A minibinder against a Clostridium nuclear transport factor 2 family protein

The target is a nuclear transport factor 2 family protein from Clostridium, or possibly one domain of it. Its binding site draws on helix, strand and loop residues, and combines a largely hydrophobic surface with several charged side chains.

Target sequence: MKILISTITALNLLLSNGSVAQSNVNRSPRIIDAFILAYDAMIKGNNEPILDYLILDMESVYFADTTPVERERAIQYFQKYNKPVLNASLFKLQQIGLADEMGNLKIKGTLLMMTSVQSGEKQGLIVEGYKYYGPVGAARFKITLDVINDKWQVIKVDLLSIS

Starting binder, 78 residues: GLILEITPEQLPAAVDIIDEIYYKEKIKRAAEGDHNLQYKDVFKIEIDGDGFNIRAIRNEDNLIELAQRLADYYASLQ

Backbone model:
Amino acid sequence: MKILISTITALNLLLSNGSVAQSNVNRSPRIIDAFILAYDAMIKGNNEPILDYLILDMESVYFADTTPVERERAIQYFQKYNKPVLNASLFKLQQIGLADEMGNLKIKGTLLMMTSVQSGEKQGLIVEGYKYYGPVGAARFKITLDVINDKWQVIKVDLLSIS
Amino acid sequence: GLILEITPEQLPAAVDIIDEIYYKEKIKRAAEGDHNLQYKDVFKIEIDGDGFNIRAIRNEDNLIELAQRLADYYASLQ
Repeated sequence: MKILISTITALNLLLSNGSVAQSNVNRSPRIIDAFILAYDAMIKGNNEPILDYLILDMESVYFADTTPVERERAIQYFQKYNKPVLNASLFKLQQIGLADEMGNLKIKGTLLMMTSVQSGEKQGLIVEGYKYYGPVGAARFKITLDVINDKWQVIKVDLLSIS
Repeated sequence: GLILEITPEQLPAAVDIIDEIYYKEKIKRAAEGDHNLQYKDVFKIEIDGDGFNIRAIRNEDNLIELAQRLADYYASLQ
């Protein structure tokens, strides 16, 4: 069961009730928004198309400071590619039978994952990760992000390797 | 055994519900002294044509719960 639609509706109802000040912490740049942009940059960073499923790994330690509502917002953001979007790591896919022990996907999926998140200059971040189709079909990216006008933005996309 | 058949479009919601049921089972088994429960001990997904068959590994009540929650989710979208 996806709670996202019900949660979004409840959140929108709360926000529509009122005089709540725009200075609310939820209006600050959130790290989930940087990660959404990083994954989107990996999608756009080479010519390999999204296959039948878009798979976001939001289960790594890097997502520890994100909330379930924020991760559902990420799922909704990626609906723009018109593919079913799921949250899974390669390990979970292997465990439930959707990938094999070698890391081959049994579904036609494009898996996005982070392998490194480091501080950039000032308020920025440097994300490294993969656009992963399989053990011999992955592209590694470095995504440089910063906060400009109180919003996360991608500053640079570097394709580091193709396997 | 009992199998839940799902469509390709249902896979993301099914995986999310599998995750929630797994964590419930993990907490229960940890209270009984077993800290080694893995996803593969609870559910298995097999590809069947364009769709998927899901079976519960140890407790078929988990599959009934998955089916009910999946149905409730899609009802909530209507």

The target's Y53, L86, I96, L98 and I107 meet nonpolar side chains from the binder's first helix and its second and third strands, while target K2, K92 and Q95 offer polar partners. All structures and binding effects described here are computed, and none has been tested by experiment. Each round alters the best design so far, called the parent sequence.

Round 1 makes the change K40S in a binder loop, where the lysine lies against target Q95 and forms a backbone hydrogen bond with it. The variant is predicted to be about as effective a binder as the parent sequence, and it is not kept. Serine also touches Q95 and hydrogen bonds to it, which suggests that the length and charge of lysine add little.

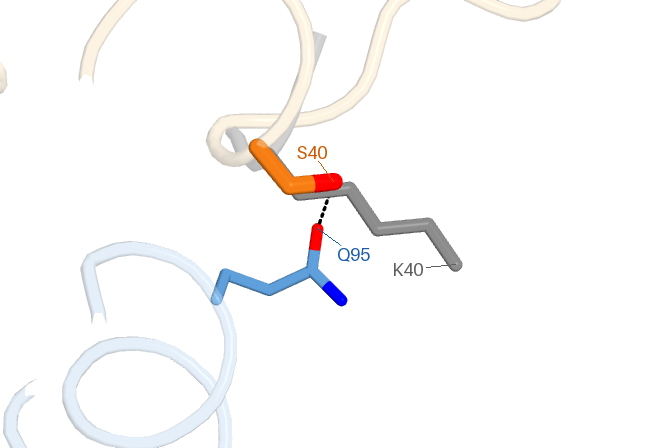
K40S beside target Q95, with the old side chain in gray, the new one in orange and the target in blue. Dashes in these pictures mark polar contacts in a single prediction; a bond that most other predictions lack is treated as absent in the text.

Round 2 tests D16S in the binder's first helix. The aspartate forms a salt bridge with target K2 but also lies near the like charge of target E72. Introducing D16S raises the predicted affinity, and the variant becomes the parent sequence. The serine has no steady target contact, and the binder shifts position. Relief from repulsion may be worth more here than the salt bridge.

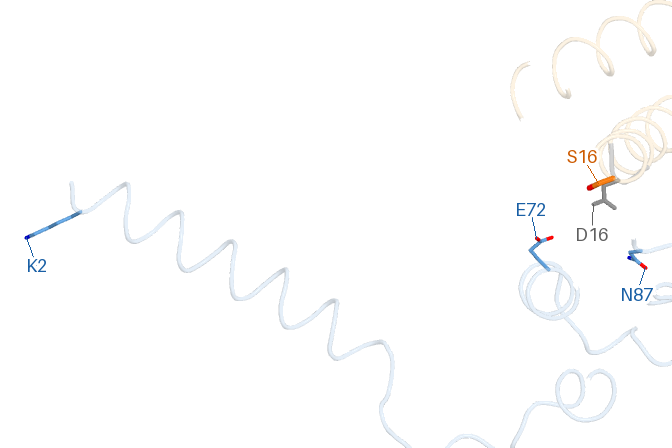
D16S with target K2, E72 and N87.

Round 3 makes L11F in the same helix, where leucine rests on target Y53, L98 and I107. Binding is expected to be far looser, and the change is dropped. The model cannot place the variant reliably, so there are no new contacts to inspect. A rigid aromatic ring may not fit the space that leucine fills.

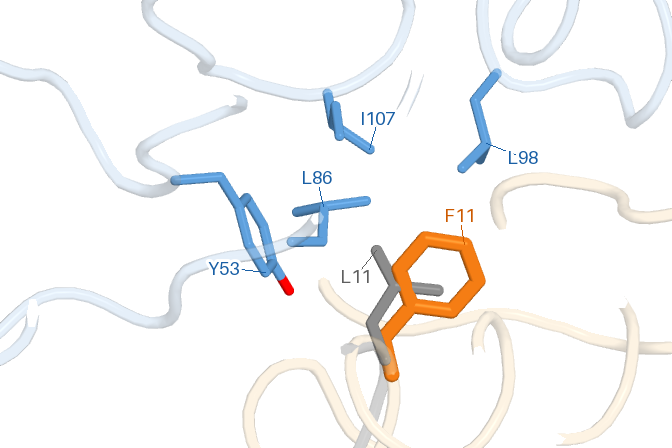
L11F laid onto the parent pose, among target Y53, L86, L98 and I107.

Round 4 tests I27E, at a first-helix position with no lasting target contact. The variant is modeled as a roughly equal binder, and the parent sequence stands. The glutamate makes no steady contact either, which is probably why the added charge matters so little.

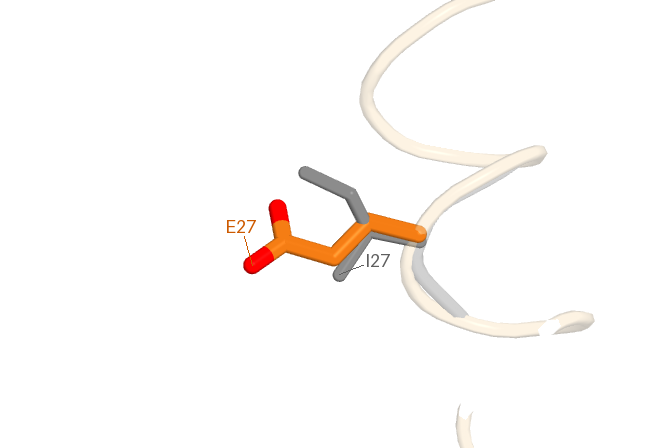
I27E, with the old binder laid onto the new pose and no target residue close enough to draw.

Round 5 makes I45Y in the binder's second strand. The isoleucine sits against target I96 and L98, and its backbone hydrogen bonds to that of I96. Introducing tyrosine sharply lowers the computed affinity, and the change is discarded. Y45 still touches I96 but loses L98 and the hydrogen bond. The shifted binder gains contacts with target M1, I3 and I5 while giving up others with L86, Q95 and L98. The larger side chain plausibly pushes the two backbones apart.

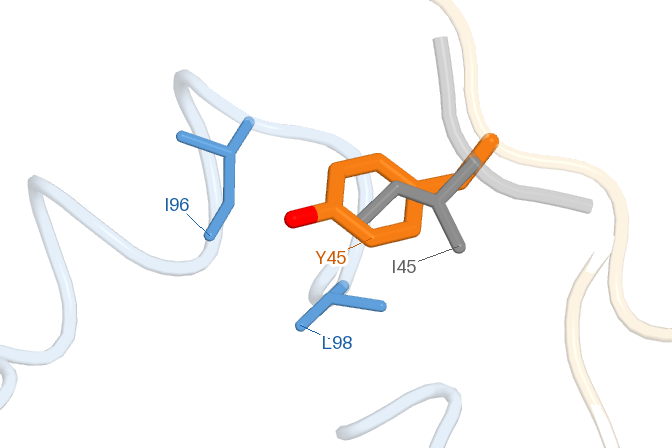
I45Y near target I96 and L98, with the old binder laid onto the new pose.

Round 6 combines L11Y+Q38S+Y39M. Binder L11 touches target Y53, L98 and I107; in the binder loop, Q38 touches target Q95, and Y39 spans target K92, Q95 and I96. The prediction is for much looser binding, so none of the changes is kept. No dependable arrangement of the complex emerges. The result with L11F casts suspicion on L11Y, but this round cannot separate the three.

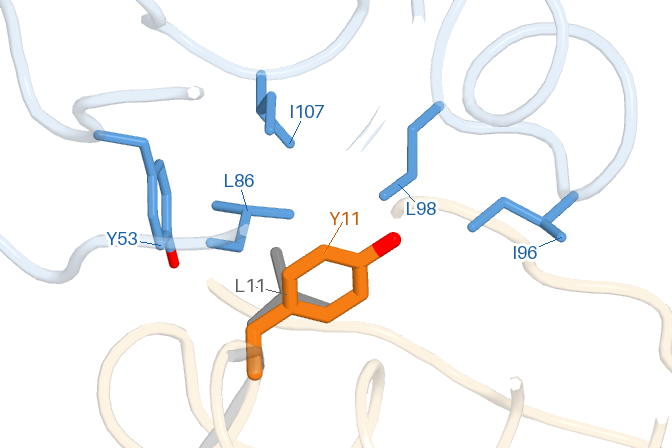
L11Y laid onto the parent pose, with target Y53, L86, I96, L98 and I107.

Round 7 tests D19I in the first helix. This aspartate forms a salt bridge with target K92 and lies close to target E59. The variant is predicted to be a far weaker binder and is set aside. Its placement is uncertain. Unlike the salt bridge at binder position 16, this one may outweigh the nearby repulsion, or a branched hydrocarbon may simply suit these charged surroundings poorly.

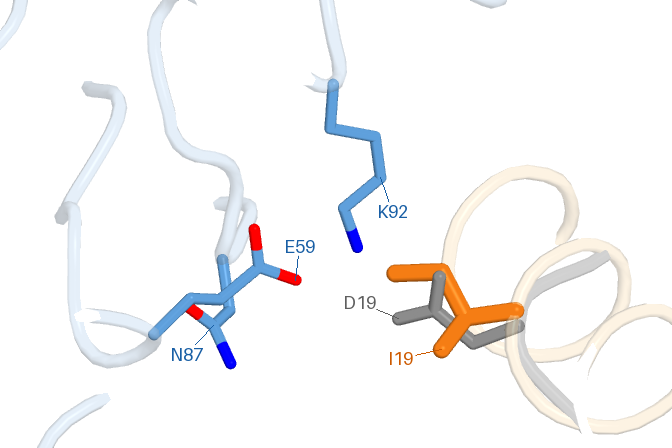
D19I laid onto the parent pose, near target E59, N87 and K92.

Round 8 makes L11V+Q38T+F52W. Binder L11 and F52, the latter in the third strand, share target Y53, L98 and I107, while binder Q38 meets target Q95. Introducing the set greatly lowers the modeled affinity, and it is rejected. V11 reaches only Y53, and T38 has no steady partner. W52 keeps all three contacts and adds a hydrogen bond to Y53, but the binder shifts, its P8 losing a backbone hydrogen bond to Y53 and its Y39 losing target K92. Shrinking one side chain and enlarging its neighbor may upset their joint fit, though no single change can be blamed.

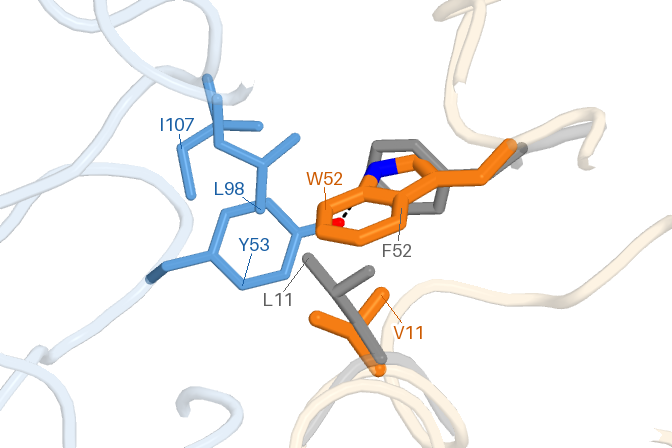
F52W and L11V with target Y53, L98 and I107, the old binder laid onto the new pose.

Round 9 tests L11M, again replacing the leucine that meets target Y53, L98 and I107. The variant is expected to bind far more loosely, and leucine stays. Methionine retains Y53 and L98 but loses I107 as the binder moves. Since even a nonpolar residue of similar size fares badly, the site appears to select for leucine's branched shape.

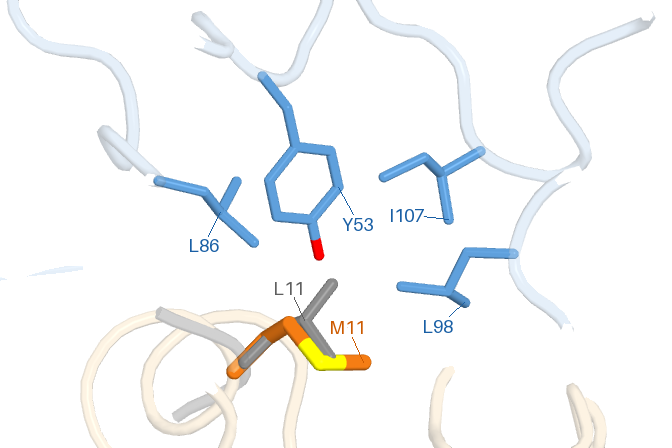
L11M among target Y53, L86, L98 and I107.

Round 10 combines L11W+Q38Y+K44Y. It replaces the same leucine, the glutamine beside target Q95, and a second-strand lysine that touches target G97. The variant is computed to be a much weaker binder and is not retained. The model finds no convincing placement for it. Tryptophan would be a poor match for a leucine-shaped space, although the other changes may contribute.

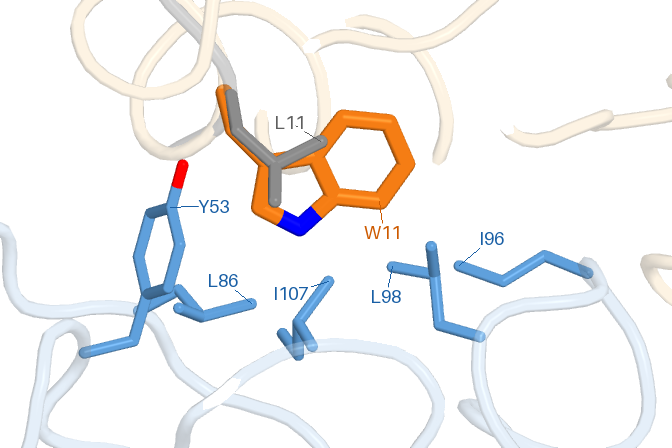
L11W laid onto the parent pose, with target Y53, L86, I96, L98 and I107.

Round 11 makes P12V+I45Y+I47E. Binder P12, in the first helix, lies on target P84, V85 and L86. In the binder's second strand, I45 meets target I96 and L98, and I47 meets target K106. Introducing these changes steeply lowers the predicted affinity, and the parent sequence stands. The complex is too uncertain to show contacts. I45Y was damaging alone, so the result says little about the other two.

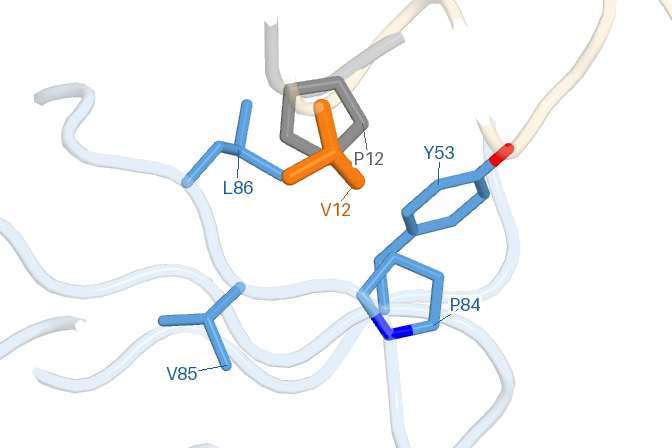
P12V laid onto the parent pose, beside target Y53, P84, V85 and L86.

Round 12 isolates Y39M, replacing the loop tyrosine that spans target K92, Q95 and I96. Predicted binding is about on par with the parent sequence, which is retained. Methionine keeps Q95 and I96 and gives up K92. The ring and hydroxyl thus seem dispensable, and Y39M alone is unlikely to explain round 6.

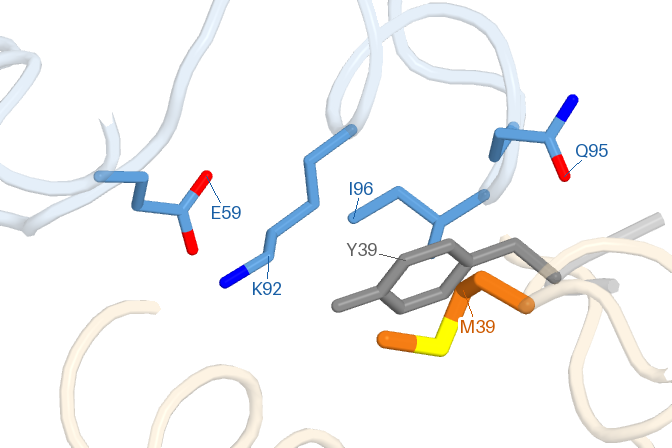
Y39M with target E59, K92, Q95 and I96.

Round 13 tests P8I+Y39N+I47E. Binder P8, in the first helix, makes a backbone hydrogen bond to target Y53; binder Y39 touches target K92, Q95 and I96; and binder I47 rests on target K106. The variant is modeled as a far weaker binder and is dropped. In a shifted complex, I8 keeps the hydrogen bond and also leans on Y53. N39 loses K92 but keeps the other two, adding a backbone hydrogen bond to Q95. E47 only grazes K106 despite their opposite charges. Lost nonpolar packing may matter, but the contacts do not single out a cause.

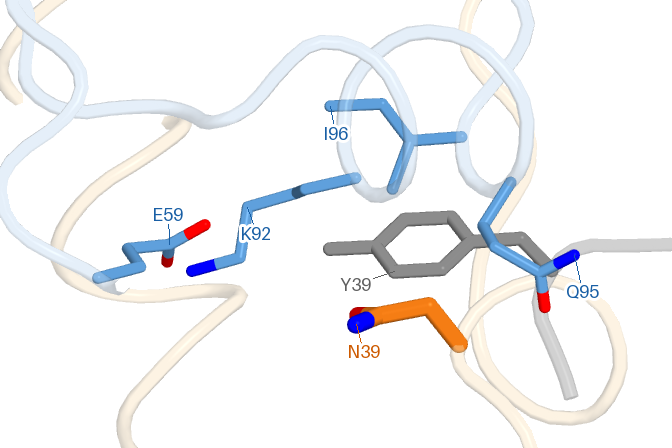
Y39N with target E59, K92, Q95 and I96.

Round 14 makes P12I, replacing the proline that lies on target P84, V85 and L86. Introducing isoleucine greatly reduces the expected affinity, and proline stays. I12 loses V85, and as the binder shifts, its F52 leaves target Y53 while its Y73 reaches target L4. Proline's compact ring probably lets the helix settle in a way that a bulkier side chain prevents.

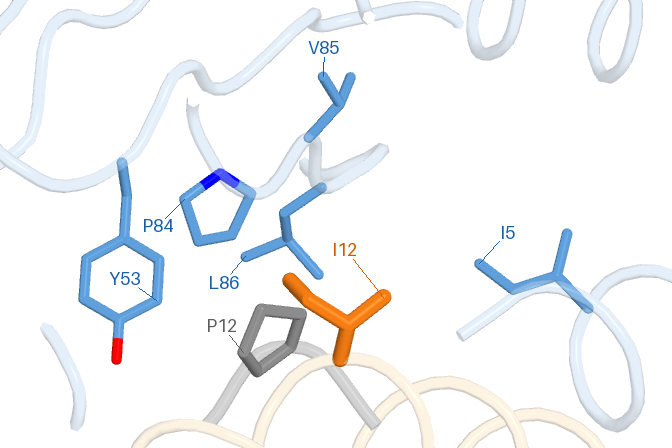
P12I with target I5, Y53, P84, V85 and L86.

Round 15 combines Q38N+I47P+F52H. Binder Q38 touches target Q95, binder I47 touches target K106, and binder F52 covers target Y53, L98 and I107. Binding is predicted to be far looser, and the set is discarded. The binder adopts a different pose, in which N38 and H52 only brush those partners and P47 has no steady contact. Histidine is more polar than phenylalanine, and proline tends to disrupt strands, so either could contribute.

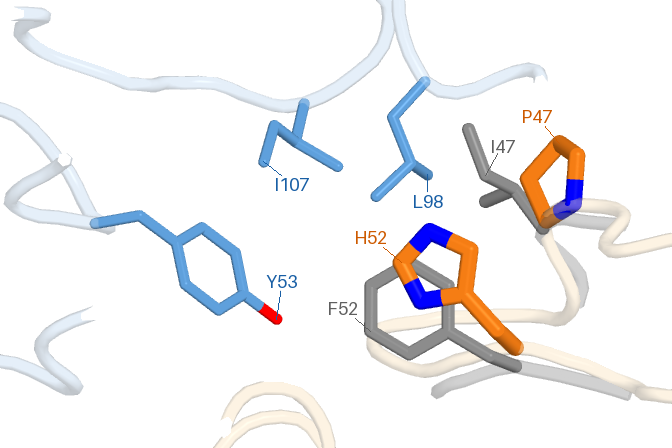
F52H and I47P with target Y53, L98 and I107, the old binder laid onto the new pose.

Round 16 makes N36G+K40S+G51K. Binder N36, in a loop, and G51, in the third strand, have no steady target contact, while K40 touches and hydrogen bonds to target Q95. The variant is predicted to be a stronger binder and becomes the parent sequence. S40 keeps the packing and backbone hydrogen bond and adds another hydrogen bond to Q95; G36 and K51 gain no steady partners. The binder shifts, bringing its L2 against target M1 and I3 and pairing the backbone of its own I3 with that of M1. Because K40S was about neutral in round 1, the gain may come from the other changes or from the combination.

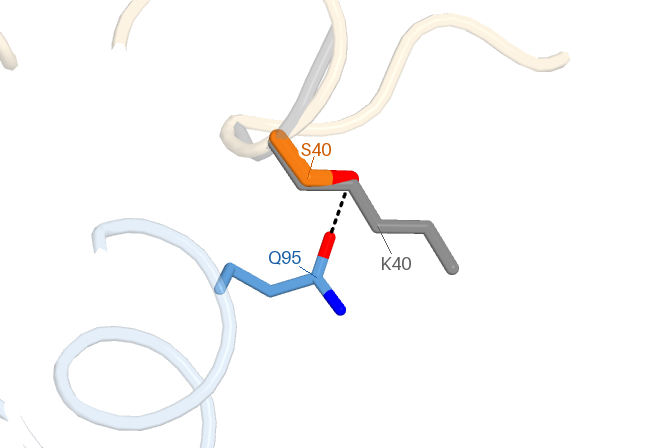
K40S beside target Q95, with the old binder laid onto the new pose.

Round 17 tests R29Y in the first helix, where the arginine has no lasting target contact. Introducing it raises the computed affinity, and the change is carried forward. The tyrosine has no steady contact either, but the binder shifts again. Its I18 and K44 now meet target I96, K44 hydrogen bonds to the backbone of target Q95, and the contacts just gained by binder L2 and I3 disappear. The effect seems indirect, and the contacts do not reveal how it arises.

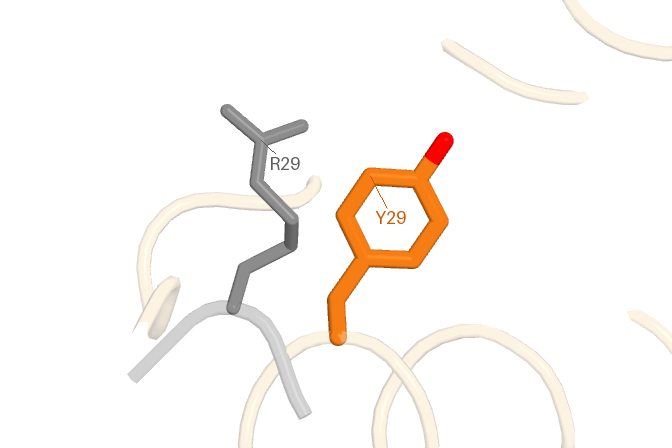
R29Y, with no target residue close enough to draw.

The best design overall is D16S+R29Y+N36G+K40S+G51K. It is predicted to bind far better than the starting binder, and its interface is modeled with confidence.

Final binder: GLILEITPEQLPAAVSIIDEIYYKEKIKYAAEGDHGLQYSDVFKIEIDGDKFNIRAIRNEDNLIELAQRLADYYASLQ

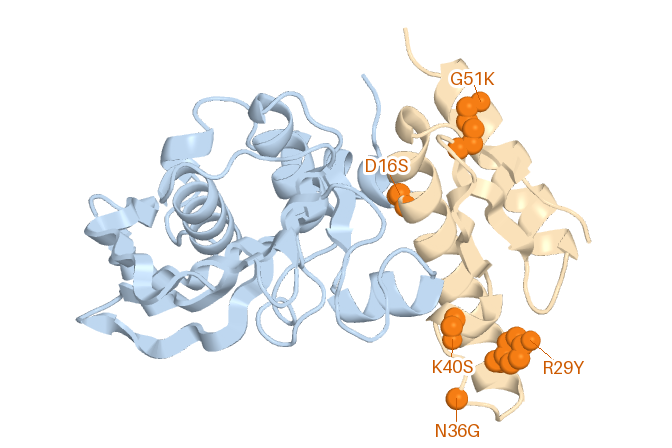
The final complex, with the target in pale blue, the binder in pale orange and side chains that differ from the start as orange spheres.

The predictions favor a binder that fits this target's hydrophobic surface closely. In the first helix, that means leucine at 11 against target Y53, L98 and I107, and a compact proline at 12 against target P84 and V85. Binder V15 and I18 add nonpolar contacts with target L86 and I96, though neither is varied here. In the strands, the favored residues are isoleucine at 45 on target I96 and L98 and, on the weaker evidence of combined changes, isoleucine at 47 on target K106 and phenylalanine at 52 on target L98 and I107.

Around this core, the models favor aspartate at binder position 19, paired with target K92, and retain backbone hydrogen bonds from binder P8 to target Y53 and from binder I45 to target I96. Near target Q95, the binder can carry tyrosine or methionine at 39 and lysine or serine at 40, with K44 supplying a further hydrogen bond. The changes to avoid are reshaping position 11, enlarging 12 or 45, and making 19 hydrophobic. The predicted gains come with the core side chains left intact, through removing the acidic residue near target E72 and through changes mostly outside the contact surface.